Substitutions in a minibinder against a Streptomyces peptidase inhibitor

The target is a peptidase inhibitor family I36 protein from Streptomyces, or possibly one domain of it.

Target sequence: MRFKTASALLAATAAVATTLGVATPASAGPMTGLYLGEHQGLGGNVWFFLGDTPNVRGAEDRASSVRNESGSAWILFEHKNYGGRAYCSPPYSWFNDLHVSWIGFGDKISSVKPMADCAGYPSL

Starting binder sequence: MDVNKIKKRVFEEAEKNGIPEEFWLDAFHVTMALAVGASADVDEVMPKASEEDKEKIRKIIKKVLKQNAAD

Backbone model:
Amino acid sequence: MRFKTASALLAATAAVATTLGVATPASAGPMTGLYLGEHQGLGGNVWFFLGDTPNVRGAEDRASSVRNESGSAWILFEHKNYGGRAYCSPPYSWFNDLHVSWIGFGDKISSVKPMADCAGYPSL
Amino acid sequence: MDVNKIKKRVFEEAEKNGIPEEFWLDAFHVTMALAVGASADVDEVMPKASEEDKEKIRKIIKKVLKQNAAD
């Protein structure tokens, strides 16, 4: 498993982190999960997800950055229950500022789910 | 598990120990990986850190994991 260096920003949040201590798969499957950050570069509050999340609850309409620390793609949806516009966060990728004009997805995310690949959704 | 508490503890310990800020988020991610039962290796995650800083980071990670387990 490999983590890339990213800009450090500070935060606090109530994220749904499962207590699963999910056993490490022998392969590049989901090693940890998806992070959403309130500010750029996982700054501010941070939320963490391990699986299908039809409602990101405290993160709803607050995420400005994304970091996928898993071997799965994650689809990030504008509406709850996987609706509306969506972007893909490819495996082991990050996007430091969702507010950039060519993305325009800052403060929009309401549901997230892992998938085997981006499935035709536009990548961040 | 409280992800923000882990982040805060890692950052506070890293600052206290003079760890260059560019490694703080990586240290947090290694801590999170270990907390959820995944494997992570400081040498692989932050190869540009000095050996002195890596050793300090390993101690920080261990300390924060103990704190998290005690909560």

All structures and binding outcomes described here are computational predictions, not experimental measurements.

1. Problem: The starting design receives N4L in helix 1 and D26S in helix 2. How does this mutant rank? Solution: It ranks far worse. Binder Asn4 originally hydrogen-bonds to the backbone of target Val46, while binder Asp26 only grazes target Lys4 and Arg67. The mutant cannot be placed reliably on the target. A leucine side chain cannot form hydrogen bonds, which may explain the loss, but the effects of the two substitutions cannot be separated. The starting design remains the running best.

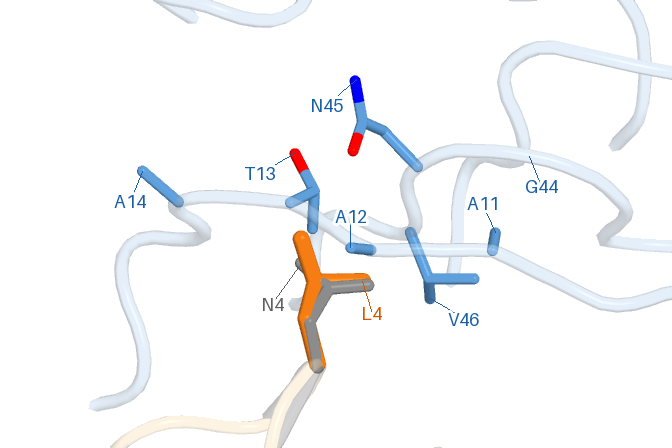
N4L near target Gly44, Asn45 and Val46, with the old side chain in gray, the new one in orange and target residues in blue. Throughout, dashed lines are the polar contacts of just the one model drawn; the discussion ignores those that don't recur across predictions.

2. Problem: What happens when two binder loop positions change, through G37L and E44D? Solution: Predicted affinity decreases, and neither substitution is kept. Binder Gly37 and Glu44 have no consistent contact with the target, and the mutant's binding mode is uncertain, so contacts do not explain the result. One possibility is that the loop needs a backbone shape that glycine adopts more easily than leucine.

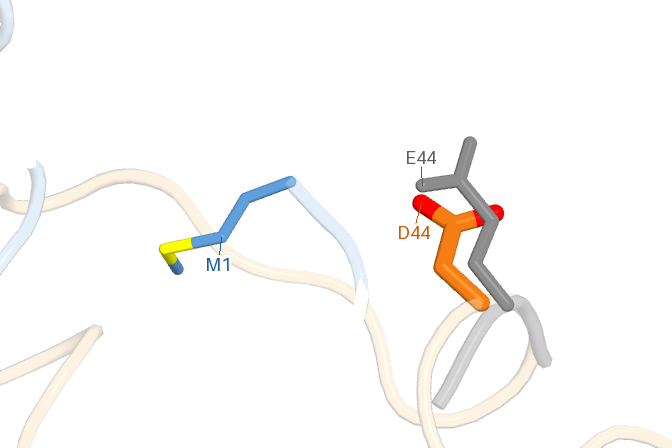
E44D in the binder, shown with target Met1.

3. Problem: How does the calculation treat A38S in the binder's loop together with N68Q in helix 3? Solution: It favors this mutant, which becomes the running best. Binder Ala38 rests against target Met31, whereas Ser38 hydrogen-bonds to that residue's backbone. The binder also shifts, and its Asn4 gains contact with target Asn45. Binder position 68 has no lasting target contact before or after. The small, polar serine is therefore the likelier contributor, although neither substitution is tested alone.

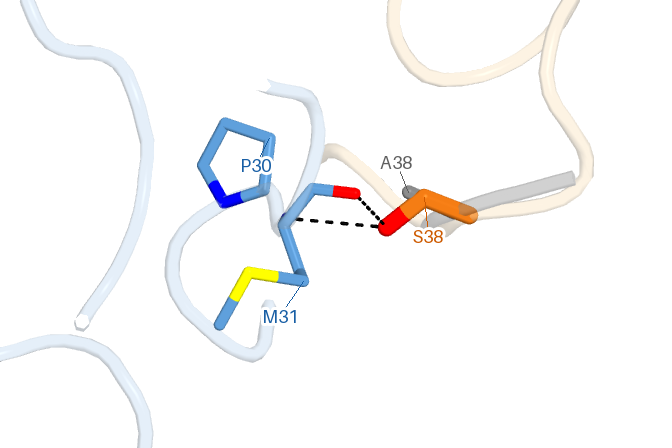
A38S beside target Pro30 and Met31.

4. Problem: V36Q places glutamine in binder helix 2. What is the predicted effect? Solution: The complex is predicted to be strongly destabilized, so valine stays. Binder Val36 lies against target Thr32, and with glutamine there is no dependable model of the complex. The likely difficulty is that a longer side chain with a polar amide replaces a compact hydrophobic one, and burying an amide is costly unless it finds hydrogen-bond partners.

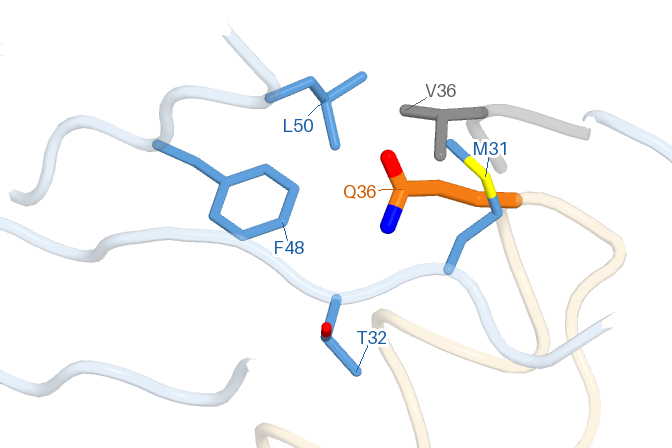
V36Q among target Met31, Thr32, Phe48 and Leu50.

5. Problem: Where does a mutant with D26W in helix 2 and S38I in the loop rank? Solution: It ranks far below the running best and is set aside. In the running best, binder Asp26 forms a salt bridge with target Arg67, and binder Ser38 hydrogen-bonds to the backbone of target Met31. Neither new side chain can reproduce those interactions, and both are larger. Lost polar contacts or crowding could be responsible, but the mutant's placement is too uncertain to tell.

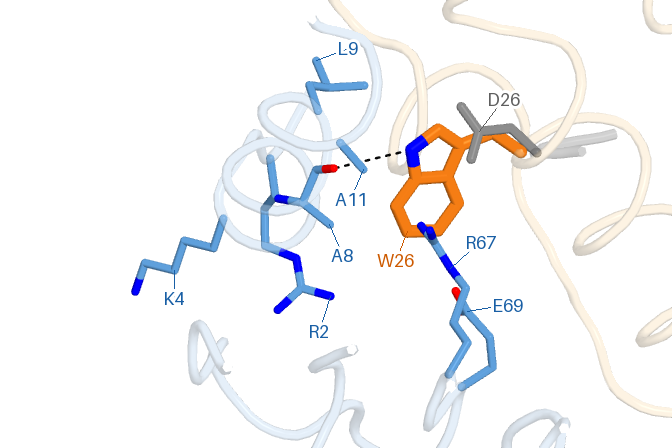
D26W with target Arg2, Lys4, Arg67 and Glu69.

6. Problem: Does predicted affinity change with N4R in binder helix 1 and V45I in the loop? Solution: It decreases sharply, and the running best is unchanged. Binder Asn4 touches target Asn45 and hydrogen-bonds to the backbone of target Val46, while binder Val45 has no steady partner on the target. No reliable arrangement emerges for the mutant. Arginine may be too long for a site that accommodates a short amide, though V45I could also contribute.

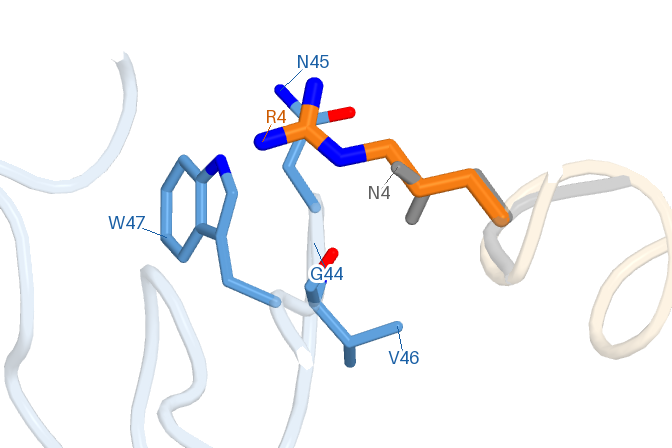
N4R alongside target Gly44, Asn45, Val46 and Trp47.

7. Problem: H29L is made alone in binder helix 2. How does it fare? Solution: The mutant is predicted to bind far better and becomes the running best. Binder His29 lies against target Tyr35, Arg67 and Glu69 and hydrogen-bonds to Arg67. Leu29 gives up that bond and settles against target Met31, Tyr35 and Arg67. The binder shifts, and its Val3 loses contact with target Phe48. Leucine probably fits the methionine, the aromatic ring and the nonpolar part of the arginine well enough to outweigh these losses.

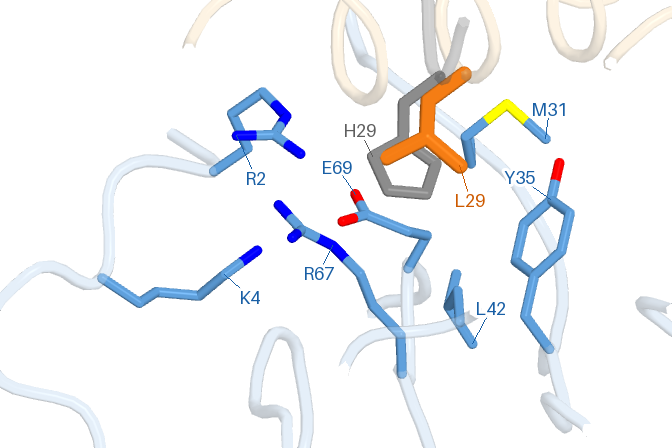
H29L with target Met31, Tyr35, Arg67 and Glu69.

8. Problem: What does K7Y in binder helix 1 do to the ranking? Solution: The mutant ranks far worse, so lysine is retained. Binder Lys7 hydrogen-bonds to the backbone of target Leu42 and Gly44 and leans on target Val46. The tyrosine mutant has no trustworthy bound position. Lysine's flexible chain can bring an amino group to the carbonyl oxygens of a loop, a geometry that a rigid aromatic ring probably cannot match.

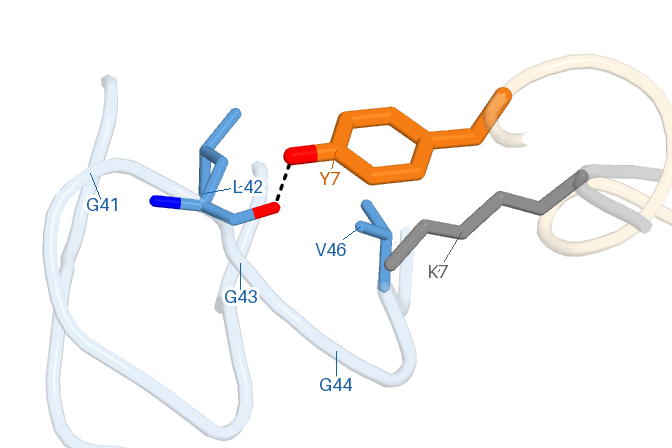
K7Y near target Leu42, Gly43, Gly44 and Val46.

9. Problem: A33V in binder helix 2 is combined with E44M in the loop. What does the calculation make of the pair? Solution: It disfavors them, and both are dropped. Binder Ala33 contacts target Met31, but in the mutant the binder shifts and Val33 has no consistent target contact. Binder Met44 only brushes target Thr18, while Glu44 has no steady partner. The branched valine may fit poorly where alanine sits close to the target, although its effect is not isolated.

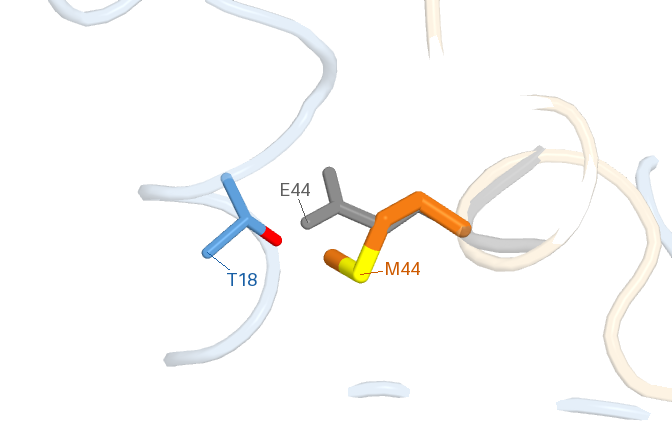
E44M in the binder, shown with target Thr18.

10. Problem: D26N exchanges an acid for an amide in binder helix 2. What follows? Solution: Predicted affinity is about the same, and the running best keeps aspartate. The salt bridge from binder Asp26 to target Arg67 gives way to a glancing contact from Asn26. This suggests that the charge pair adds little overall, perhaps because its attraction is offset by the cost of drawing both charges away from water.

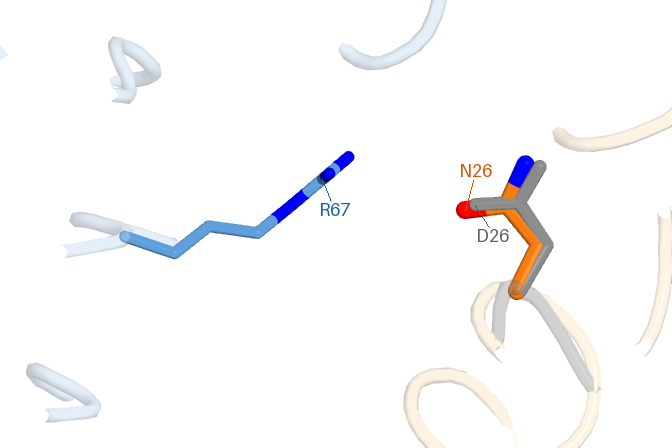
D26N next to target Arg67.

11. Problem: How does the binder respond to K7L in helix 1 with L29R in helix 2? Solution: It is predicted to bind far worse, and neither substitution carries forward. Leucine at binder position 7 cannot make lysine's hydrogen bonds to the backbone of target Leu42 and Gly44. Arginine at binder position 29 would bring a positive charge near target Arg67, where Leu29 also contacts Met31 and Tyr35. Either change could be damaging, and the mutant's own contacts cannot be assigned with confidence.

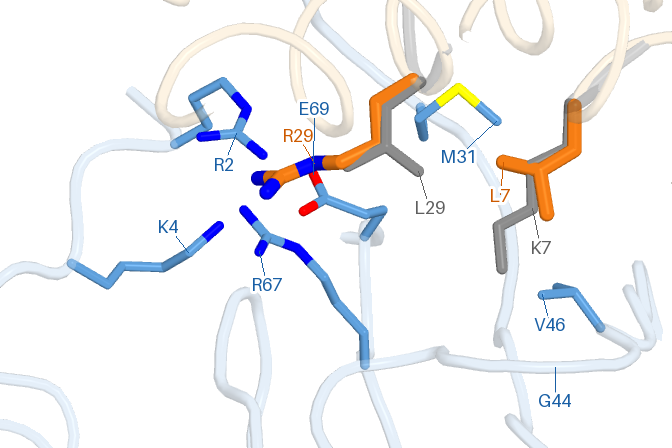
L29R and K7L with target Met31, Gly44, Val46, Arg67 and Glu69.

12. Problem: What is predicted for M32L in binder helix 2 plus A40G in the loop? Solution: The pair is predicted to destabilize the complex greatly and is discarded. Binder Met32 nestles against target Tyr35 and Phe48, while binder Ala40 just reaches target Pro30. The mutant yields no convincing bound structure. Branched leucine may follow the aromatic surfaces less well than flexible methionine, or glycine may loosen the loop.

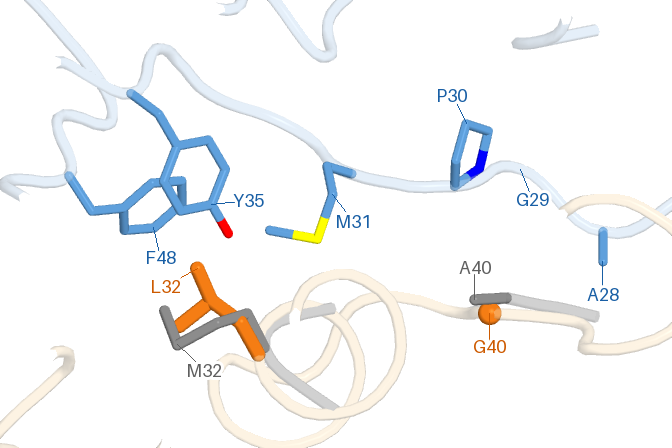
M32L and A40G with target Pro30, Met31, Tyr35 and Phe48.

13. Problem: L29V and A33L both alter binder helix 2. How does this mutant compare with the running best? Solution: It ranks far worse and is not adopted. Binder Leu29 and Ala33 both meet target Met31, and Leu29 also reaches target Tyr35 and Arg67. Valine may be too short at position 29, or leucine too bulky at position 33. The mutant's placement is unresolved, but the result suggests that hydrophobic character is insufficient without a suitable shape.

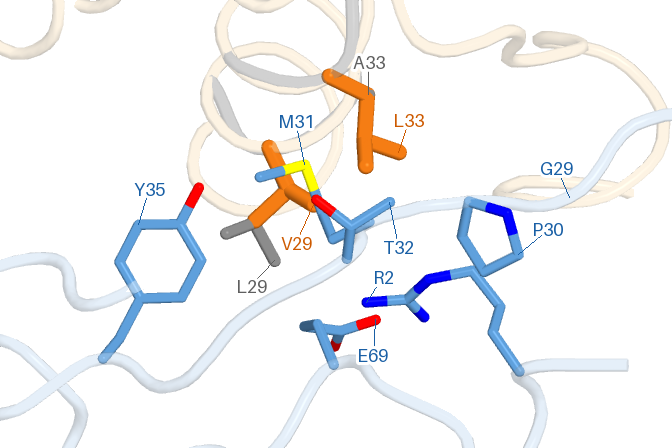
L29V and A33L near target Met31, Thr32, Tyr35 and Glu69.

14. Problem: What is the effect of K7N alone in binder helix 1? Solution: Predicted affinity decreases steeply, so Lys7 stays. Asparagine can donate hydrogen bonds, but it is neutral and shorter than lysine. It probably cannot reach the backbone of target Leu42 and Gly44 while also lying against Val46, although the modelled complex is too uncertain to confirm this. Polarity alone appears insufficient here.

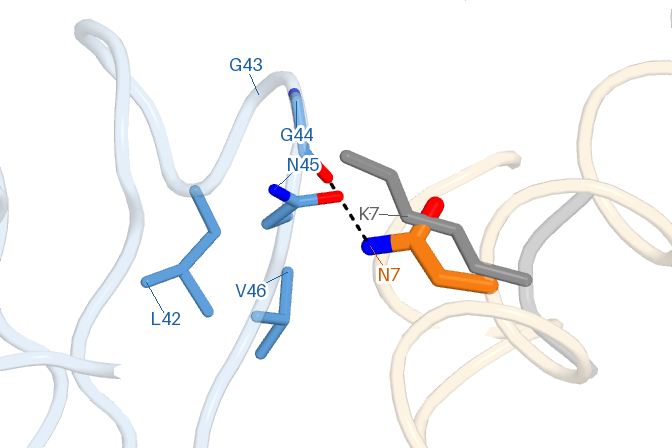
K7N beside target Leu42, Gly44, Asn45 and Val46.

15. Problem: V36I places isoleucine in binder helix 2. Where does the mutant rank? Solution: It ranks better and becomes the running best. By this stage binder Val36 contacts target Phe48, and Ile36 keeps that partner. Elsewhere, binder Ala40 gains contact with target Met31. The extra carbon plausibly fills space against the aromatic ring while preserving the branched, nonpolar character that glutamine lacks.

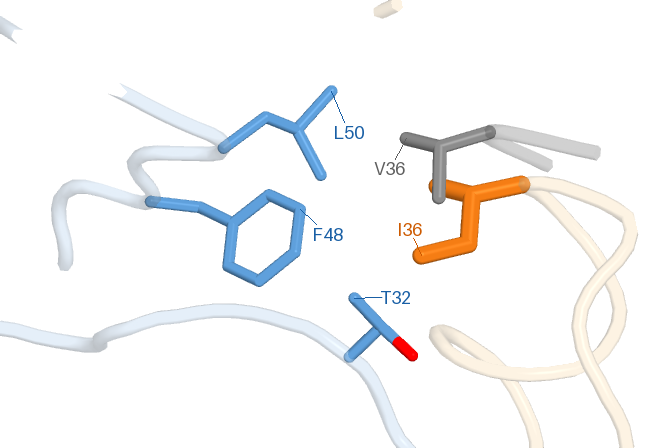
V36I among target Thr32, Phe48 and Leu50.

16. Problem: How are K7W in binder helix 1 and S39D in the loop judged together? Solution: The calculation strongly disfavors them, leaving the running best in place. Tryptophan is unlikely to reproduce the bonds from binder Lys7 to the backbone of target Leu42 and Gly44. Binder Ser39 only skims target Gly29, Pro30 and Met31. The mutant cannot be positioned reliably. The single substitutions at position 7 suggest that losing lysine could suffice, without clearing S39D.

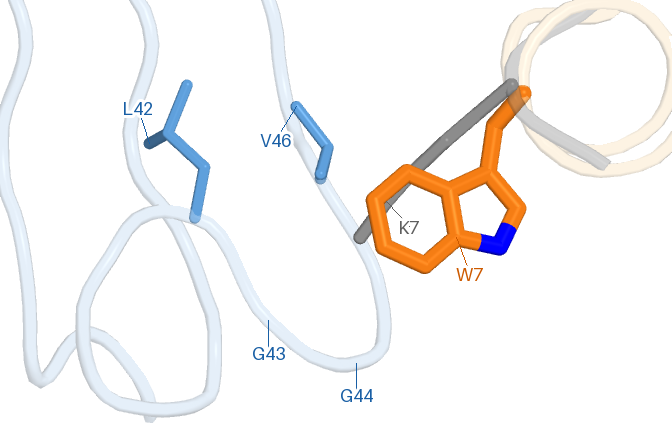
K7W with target Leu42, Gly43, Gly44 and Val46.

17. Problem: What results from K7D in binder helix 1 and V30P in helix 2? Solution: The mutant is predicted to bind far worse and is set aside. Its bound arrangement is uncertain, but chemistry suggests two causes. Aspartate cannot donate the hydrogen bonds that binder Lys7 makes to the backbone of target Leu42 and Gly44. Binder Val30 has only marginal contact with target Met31, yet proline there could distort the helix that carries Leu29 and Met32.

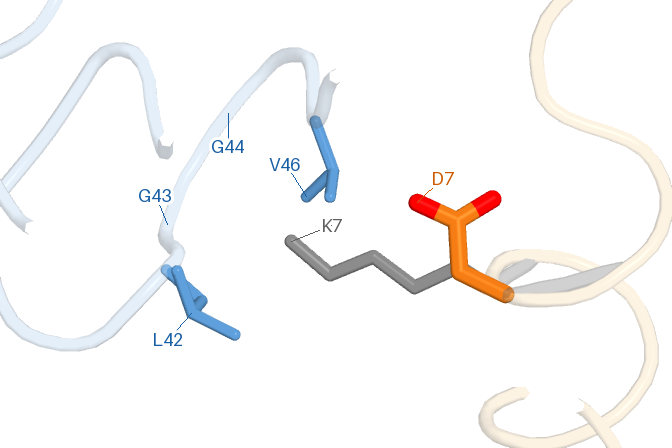
K7D near target Leu42, Gly43, Gly44 and Val46.

18. Problem: N4R in binder helix 1 is paired with S38N in the loop. How does this combination rank? Solution: It ranks far worse, and the running best stands. Binder Asn4 contacts target Asn45 and hydrogen-bonds to the backbone of Val46, while binder Ser38 now bonds to the backbone of target Pro30. Longer side chains could upset either close approach, though no dependable structure shows how. Both mutants containing N4R fare badly, but each includes another substitution.

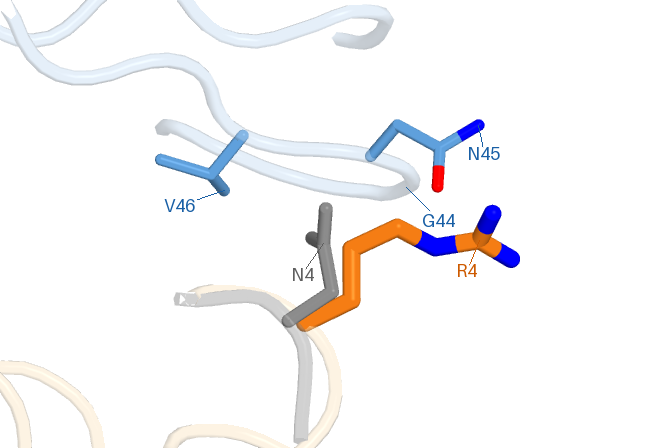
N4R beside target Gly44, Asn45 and Val46.

The overall best design is mutant 15, which carries H29L, V36I, A38S and N68Q. It ranks far better than the starting design, and its interface is predicted with confidence.

Final binder sequence: MDVNKIKKRVFEEAEKNGIPEEFWLDAFLVTMALAIGSSADVDEVMPKASEEDKEKIRKIIKKVLKQQAAD

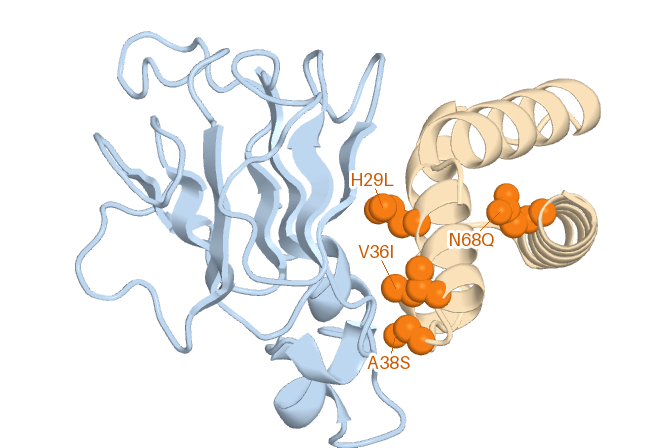
The whole final complex, with the target in pale blue, the binder in pale orange and side chains that differ from the start as orange spheres.

The predictions favor a binder whose helix 2 presents a closely fitted hydrophobic face to the target's strands. Binder Phe28, Leu29 and Met32 gather on target Tyr35, with Leu29 also against target Arg67 and Glu69, while binder Met32 and Ile36 meet target Phe48. Single substitutions support leucine over histidine at position 29, and isoleucine over valine at position 36, where glutamine is strongly disfavored. The case for flexible Met32, and for small Ala33 against target Met31, rests on paired substitutions.

Around this face, the calculation favors side chains that hydrogen-bond to the target's backbone. The clearest is binder Lys7, whose long, positively charged side chain reaches target Leu42 and Gly44. Short polar residues appear to suit binder position 4, where asparagine bonds to target Val46, and position 38, where serine bonds to target Pro30, though neither is tested alone. Binder Val3 and Leu25 add nonpolar contacts with target Val46 and Leu42, respectively, but are never varied. The salt bridge from binder Asp26 to target Arg67 seems dispensable, since asparagine ranks about equally. The predictions argue against replacing Lys7 or putting a polar amide at position 36 and, more tentatively, against added bulk at positions 4, 33 and 38, positive charge at position 29, and proline within helix 2.